Interviewer: The target is a GyrI-like domain-containing protein from Hyphomicrobiales: MTIETIEVVETPYLYVDGEAPMDPALISREMDKAFTRLTAFLNAQKVTPEGSPMVVYHDYDPEKMVFRAAMHVSKTDACKAVGDVKADATPGGPVYTFTHIGPYSTLRDAYVAAESELAREGKILGIPTWEVYANDPARTRESELRTDVYSVVTAT

The starting nanobody, numbered sequentially, is: QVQLQESGGGLVQPGGSLRLSCAASGLLTSMDVVSWYRQAPGKERELVATTYLNNGKTQYADSVKGRFTISRDNAKNTVSLQMNSLKPEDTAVYYCNLNDYTALSPGNYWGQGTQVTVSS

In silico complex, binder last:
């Protein structure tokens, strides 16, 4: 089975909102900008993130990509949110999870495989869905990049 | 990565109906937003209908509400636009669009369009 259901705990994160027209170059630039802003904030506030960078999808739009550039933090550090750096939490309870090993450009293949399995049970991925980028693309061959995907369990 | 192909356009009289289909070369996922747009000669392209595959919600332009219905057929991997009570103002090229949220190099994919002509 490609997809699993696991129990997770509600976990705080700090984030910067981002959006871009559906142009890969513009989206890449806005993601870099958002993570750069978040990283600078975490350094200035002496916050050590509790995990890898991630993107959280709460909103979907027919004309633009809307995303949250995020990092999990302690409950105490989440209280440091101010200005354009905001706090939220990834939900607790049952979530779907699956892993993609390979270039980010092939991440869609992992979603297709996971959703083919869910479809046999009449199920779909929920909101939010978040992608955790487990290793540094600057130091990892594209074929070895790991992306862990999590999504709220929803009823049919 | 994803190729889209529209079909079902044609010539129809006012008050008639047409059903457009958008076939995707790859499987659609919950991370996809699929929309129909239209463009009449000399006009800007306008959003007509949207379906959000993660929850099945739909949205419609005010000009088509109650007349048009967007739907997904999972078995055929298609999204359709049922167009009823057609008016001359609906004459346009209709385009299928897919926004793919599932990659760091996300995709915006367009079909080539299908002509709809409403004329007596």

Designer: All structures and binding effects here are computed, with none tested experimentally.

Interviewer: My colleague thinks mutating the binder's serine 30 to proline, alanine 103 to isoleucine and asparagine 108 to glycine weakens binding. Ser30 hydrogen-bonds to target Glu115, while Ala103 grazes target Met65 and Asn108 rests against target Met22. Do you agree?

Designer: Yes, predicted binding is far weaker. No reliable pose emerges, so contacts cannot identify the cause.

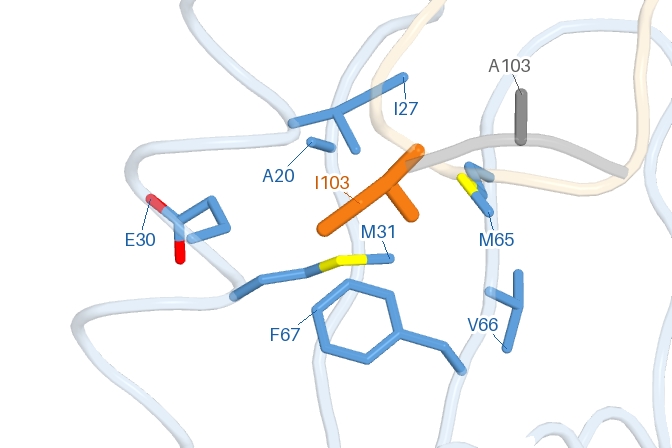
Alanine 103 to isoleucine, overlaid on the starting pose near target Ile27, Met65 and Phe67, with the old side chain gray, the new orange and target residues blue. Dashes in these pictures mark polar contacts in a single prediction; the text goes by what most predictions agree on, which may be fewer bonds.

Interviewer: How do leucine 28 to phenylalanine, tyrosine 101 to asparagine and threonine 102 to serine look? Leu28 grazes target Arg108, and Thr102 meets target Tyr111. Tyr101 contacts target Tyr57, Tyr60 and Met65 and hydrogen-bonds to nearby backbone.

Designer: Promising: predicted binding improves, making this the current lead. Asn101 keeps target Tyr60 and Met65, while Ser102 hydrogen-bonds to target Glu131. That may offset the tyrosine's lost bonds, though no mutation is isolated.

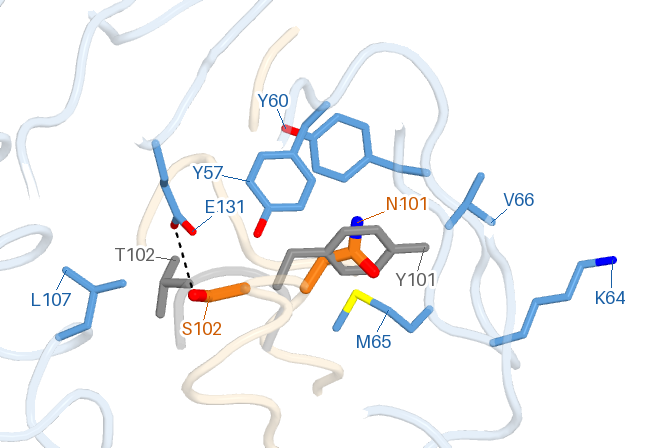
Tyrosine 101 to asparagine and threonine 102 to serine, near target Tyr60, Met65 and Glu131.

Interviewer: If we introduce leucine 27 to isoleucine, should we expect improvement? The leucine touches target Val112 and Ser116, and its backbone bonds to target Arg108.

Designer: No, expect no meaningful change, so the current lead stays. Isoleucine keeps those contacts and adds target Glu115; either side chain apparently suits this helix.

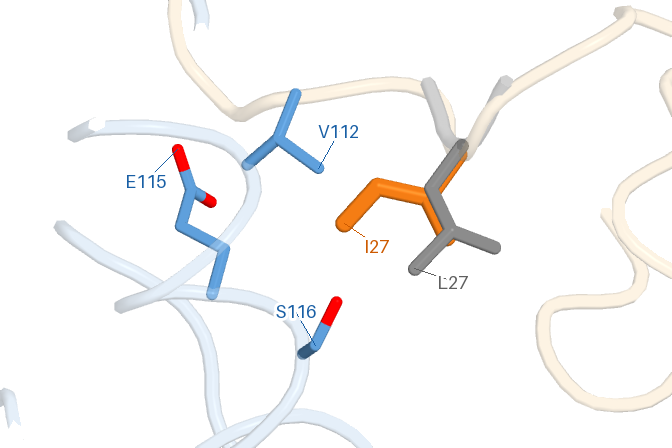
Leucine 27 to isoleucine, beside target Val112, Glu115 and Ser116.

Interviewer: Is my colleague right to doubt leucine 27 to phenylalanine, asparagine 54 to serine and glycine 107 to asparagine? Leu27 lies along that helix, Asn54 meets target Tyr60 and Ile127, and Gly107 skims target Met22.

Designer: Yes, modelled binding falls sharply. Without a dependable pose, the cause stays unresolved.

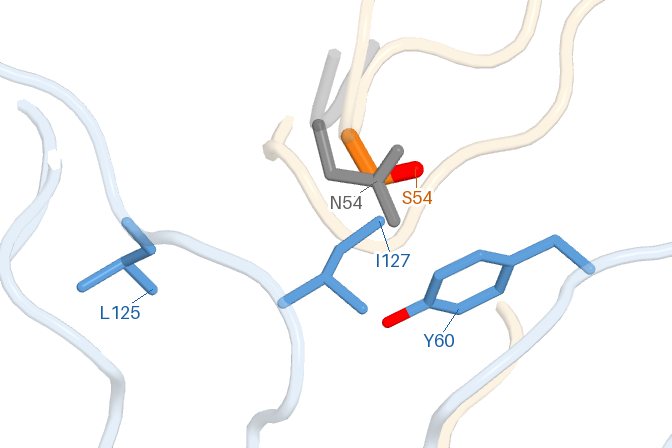
Asparagine 54 to serine, near target Tyr60, Leu125 and Ile127.

Interviewer: How about leucine 27 to isoleucine, tyrosine 52 to aspartate and asparagine 99 to lysine? Tyr52 lies against target Tyr60 and Pro62; Asn99 touches target Met22 and bonds to that proline's backbone.

Designer: Poor; predicted binding deteriorates. Ile27 retains the helix contacts, but Asp52 hardly reaches the target loop and Lys99 loses the hydrogen bond. Since Ile27 alone is neutral, the other mutations are likelier causes.

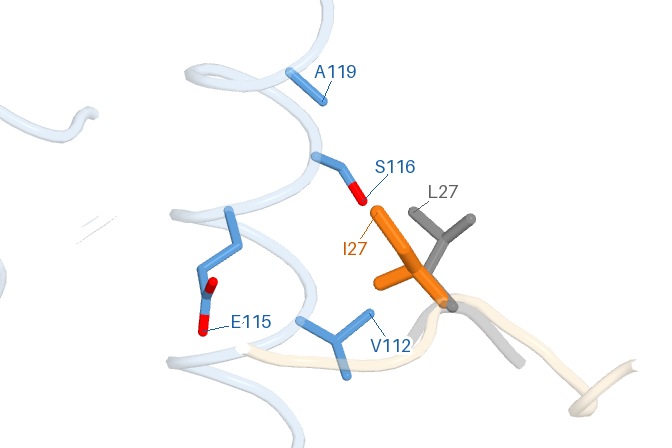
Leucine 27 to isoleucine, near target Val112, Ser116 and Ala119.

Interviewer: Should leucine 104 to arginine help? The leucine sits against target Met31, Tyr104 and Tyr133.

Designer: No, expect similar binding and the same current lead. Arginine keeps those partners, perhaps because its hydrocarbon stem substitutes for leucine.

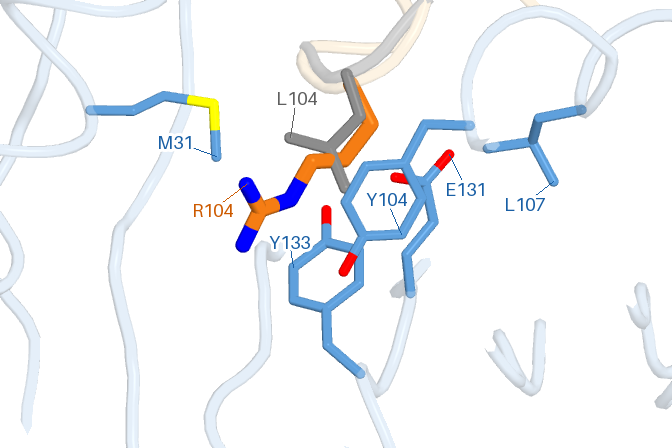
Leucine 104 to arginine, among target Met31, Tyr104 and Tyr133.

Interviewer: My colleague expects weaker binding from alanine 103 to valine. In the current lead, this CDR3 alanine touches target Met31 and Tyr57, bonding to the latter through its backbone. Is that expectation justified?

Designer: No, predicted binding is stronger, and this becomes the current lead. Valine keeps those contacts and adds target Ile27, Val55, Met65 and Phe67, probably filling a hydrophobic pocket. The larger isoleucine tried earlier came with other mutations, so the size limit is unclear.

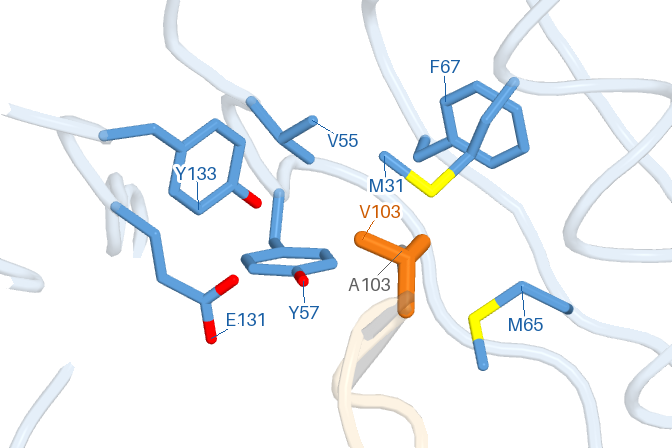
Alanine 103 to valine, among target Met31, Val55, Tyr57, Met65 and Phe67.

Interviewer: How do phenylalanine 28 to leucine, aspartate 100 to isoleucine and serine 102 to isoleucine look? Phe28 grazes target Arg108, Asp100 forms a salt bridge with it, and Ser102 bonds to target Glu131.

Designer: Promising: computed binding improves, giving a new current lead. Leu28 remains peripheral. Both isoleucines lie against target Arg108, and Ile102 also meets target Leu107 and Tyr111. Nonpolar contact with this helix may outweigh the lost polar bonds, but the credit belongs to the combination.

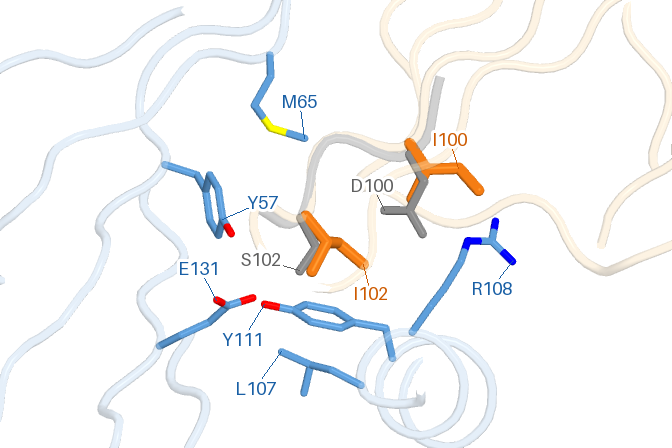
Aspartate 100 and serine 102, each to isoleucine, near target Leu107, Arg108 and Tyr111.

Interviewer: Would serine 30 to arginine, leucine 53 to valine and asparagine 101 to tryptophan improve things? Ser30 bonds to target Glu115 and Leu125, and Leu53 skims target Ile124. Asn101 touches target Tyr60 and Met65 and bonds to the target's Val66 backbone.

Designer: No, expect a steep decline. Arg30 and Trp101 gain contacts, while Val53 has no steady partner and binder Met31 loses target Tyr60 and Thr129. The bulky newcomers may displace their neighbors.

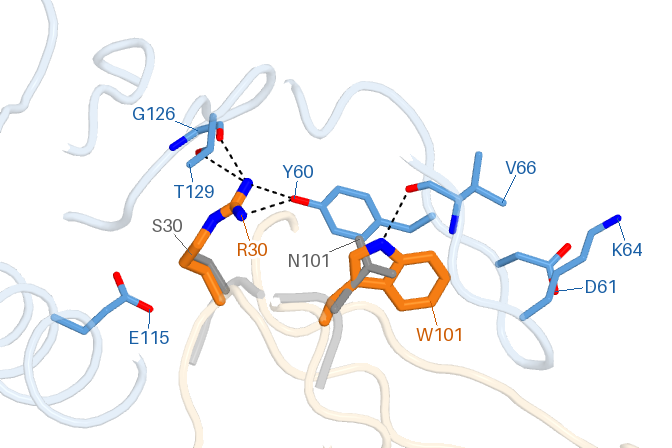
Asparagine 101 to tryptophan and serine 30 to arginine, near target Tyr60, Val66 and Glu115.

Interviewer: My colleague also doubts threonine 29 to lysine, valine 33 to lysine and asparagine 101 to isoleucine. Thr29 meets target Val112 and Glu115, Val33 meets target Tyr60 and Pro62, and Asn101 makes that backbone bond. Your opinion?

Designer: The prediction agrees: binding is much weaker. Lys29 keeps its partners, but Lys33 loses target Tyr60, Ile101 loses the bond, and binder Leu27 leaves the helix. Lysine's new bonds to the target loop apparently cannot compensate.

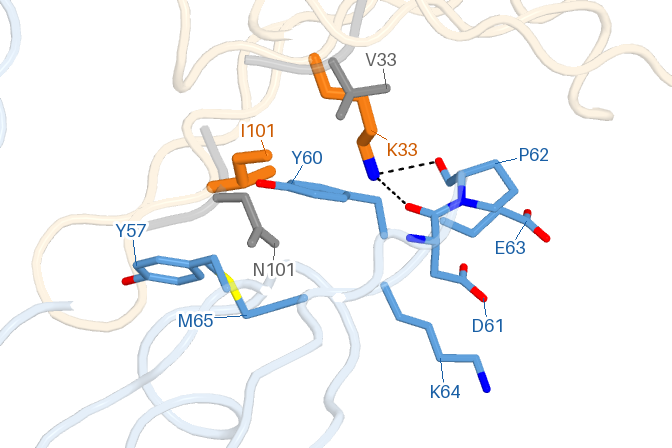
Asparagine 101 to isoleucine and valine 33 to lysine, near target Tyr60, Pro62 and Met65.

Interviewer: How about serine 30 to glycine, isoleucine 102 to glutamate and leucine 104 to isoleucine? Their respective target partners include Glu115, Arg108 and Tyr133.

Designer: Unremarkable, with predicted binding unchanged, so the current lead stays. Gly30 keeps the backbone bond to target Glu115, and Ile104 preserves leucine's contacts. Glu102 forms a salt bridge with target Arg108, possibly balancing serine's lost interactions.

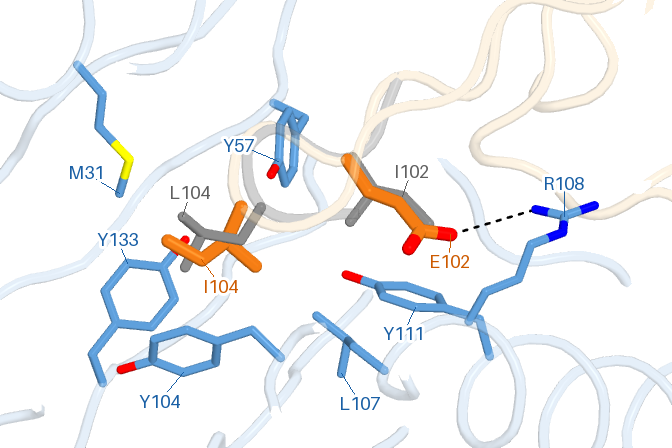
Isoleucine 102 to glutamate and leucine 104 to isoleucine, near target Arg108, Tyr111 and Tyr133.

Interviewer: Should we expect gains from valine 33 to threonine, tyrosine 52 to histidine and asparagine 99 to threonine? Val33 and Tyr52 both cover target Tyr60 and Pro62, and Asn99 bonds to that proline's backbone.

Designer: No, expect a decline. Thr33 keeps only the proline, His52 only the tyrosine, and Thr99 loses the bond. Together they probably loosen the hold on this loop.

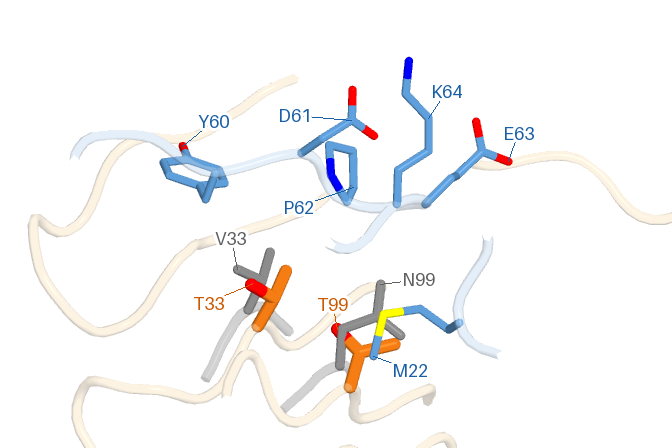
Asparagine 99 and valine 33, each to threonine, near target Met22, Tyr60 and Pro62.

Interviewer: Does binding suffer, as my colleague suspects, with serine 30 to lysine, isoleucine 102 to tyrosine and asparagine 108 to arginine? Their respective target partners include Glu115, Leu107 and Met22.

Designer: Yes, modelled binding weakens. Lys30 and binder Arg108 add hydrogen bonds, but the side-chain bond to target Glu115 disappears, Tyr102 misses target Leu107, and Asn101 releases target Val66. The larger residues may shift the fit.

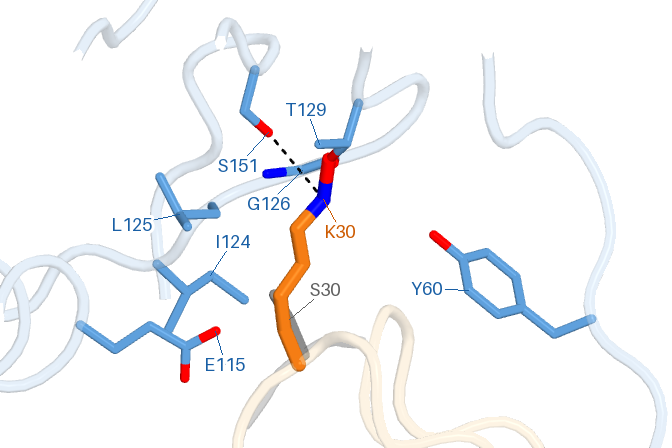
Serine 30 to lysine, near target Glu115, Leu125, Gly126 and Thr129.

Interviewer: How do asparagine 54 to lysine, asparagine 99 to valine and asparagine 101 to aspartate look? Asn54 touches target Tyr60 and Ile127; the others bond to target backbone at Pro62 and Val66.

Designer: Very poor; predicted binding drops greatly. Lys54 gains hydrogen bonds, but both of those backbone bonds vanish. Neither valine nor charged aspartate has a side-chain donor, which plausibly contributes.

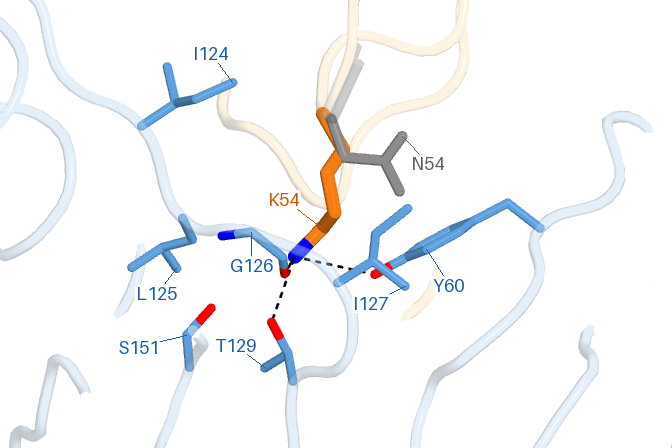
Asparagine 54 to lysine, near target Tyr60, Gly126, Ile127 and Thr129.

Interviewer: If we introduce serine 35 to proline, should binding improve? The serine only brushes target Pro62.

Designer: No, expect little change, and the current lead stands. Proline sits more snugly there, while binder Ser30 loses its bond to target Leu125, perhaps an even trade.

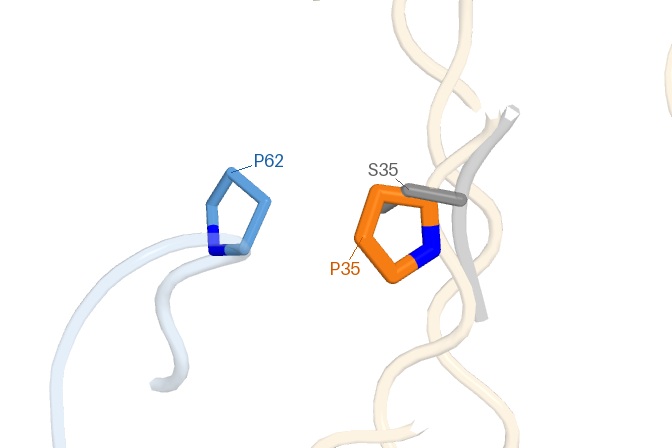
Serine 35 to proline, beside target Pro62.

Interviewer: My colleague thinks glycine 107 to leucine weakens binding. The glycine scarcely reaches target Met22. Is my colleague right?

Designer: Yes, this variant is predicted to bind far more weakly. Leucine hardly engages the target either, but binder Ser105 loses target Leu107 and Arg108. Glycine may permit a necessary CDR3 bend, consistent with the earlier variant carrying asparagine here.

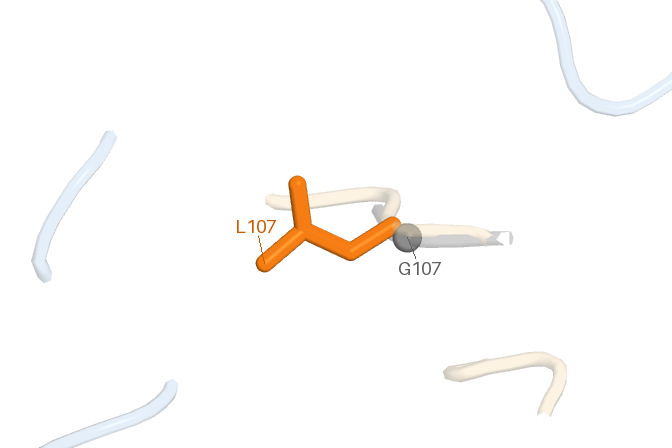
Glycine 107 to leucine, with no target residue close enough to draw.

Interviewer: Which design comes out best?

Designer: The one carrying aspartate 100 to isoleucine, tyrosine 101 to asparagine, threonine 102 to isoleucine and alanine 103 to valine, with position 28 back to leucine. It has a confidently modelled interface and far better predicted binding than the start: QVQLQESGGGLVQPGGSLRLSCAASGLLTSMDVVSWYRQAPGKERELVATTYLNNGKTQYADSVKGRFTISRDNAKNTVSLQMNSLKPEDTAVYYCNLNINIVLSPGNYWGQGTQVTVSS

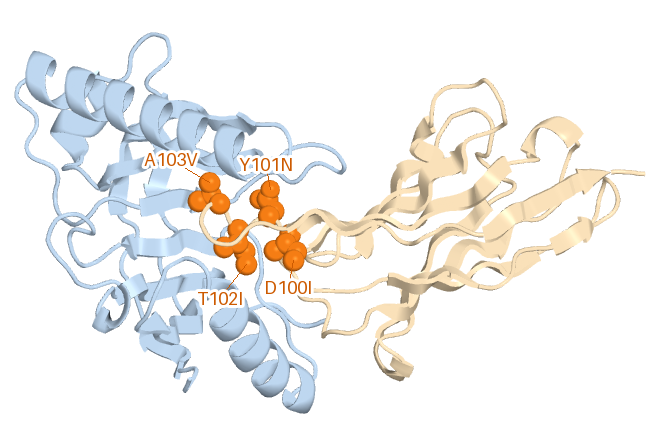
The final complex, with the target pale blue, the binder pale orange and side chains that differ from the start as orange spheres.

Interviewer: What does this target want from a binder?

Designer: The predictions favor a largely hydrophobic CDR3: Val103 in the pocket around target Val55 and Phe67, Ile100 and Ile102 against target Arg108, and enough hydrocarbon at binder position 104 to meet target Tyr133. Along the target's Tyr60 loop, they favor Val33 and Tyr52 for nonpolar contact, and the amides of Asn99 and Asn101 for bonding to backbone. In CDR1, they favor leucine or isoleucine at 27 and a small residue at 30, beside target Glu115.

They disfavor replacing binder Gly107. Less certainly, since these mutations come in groups, they disfavor bulk at binder position 30, charge at 33 or 52, and losing the asparagines at 99 and 101.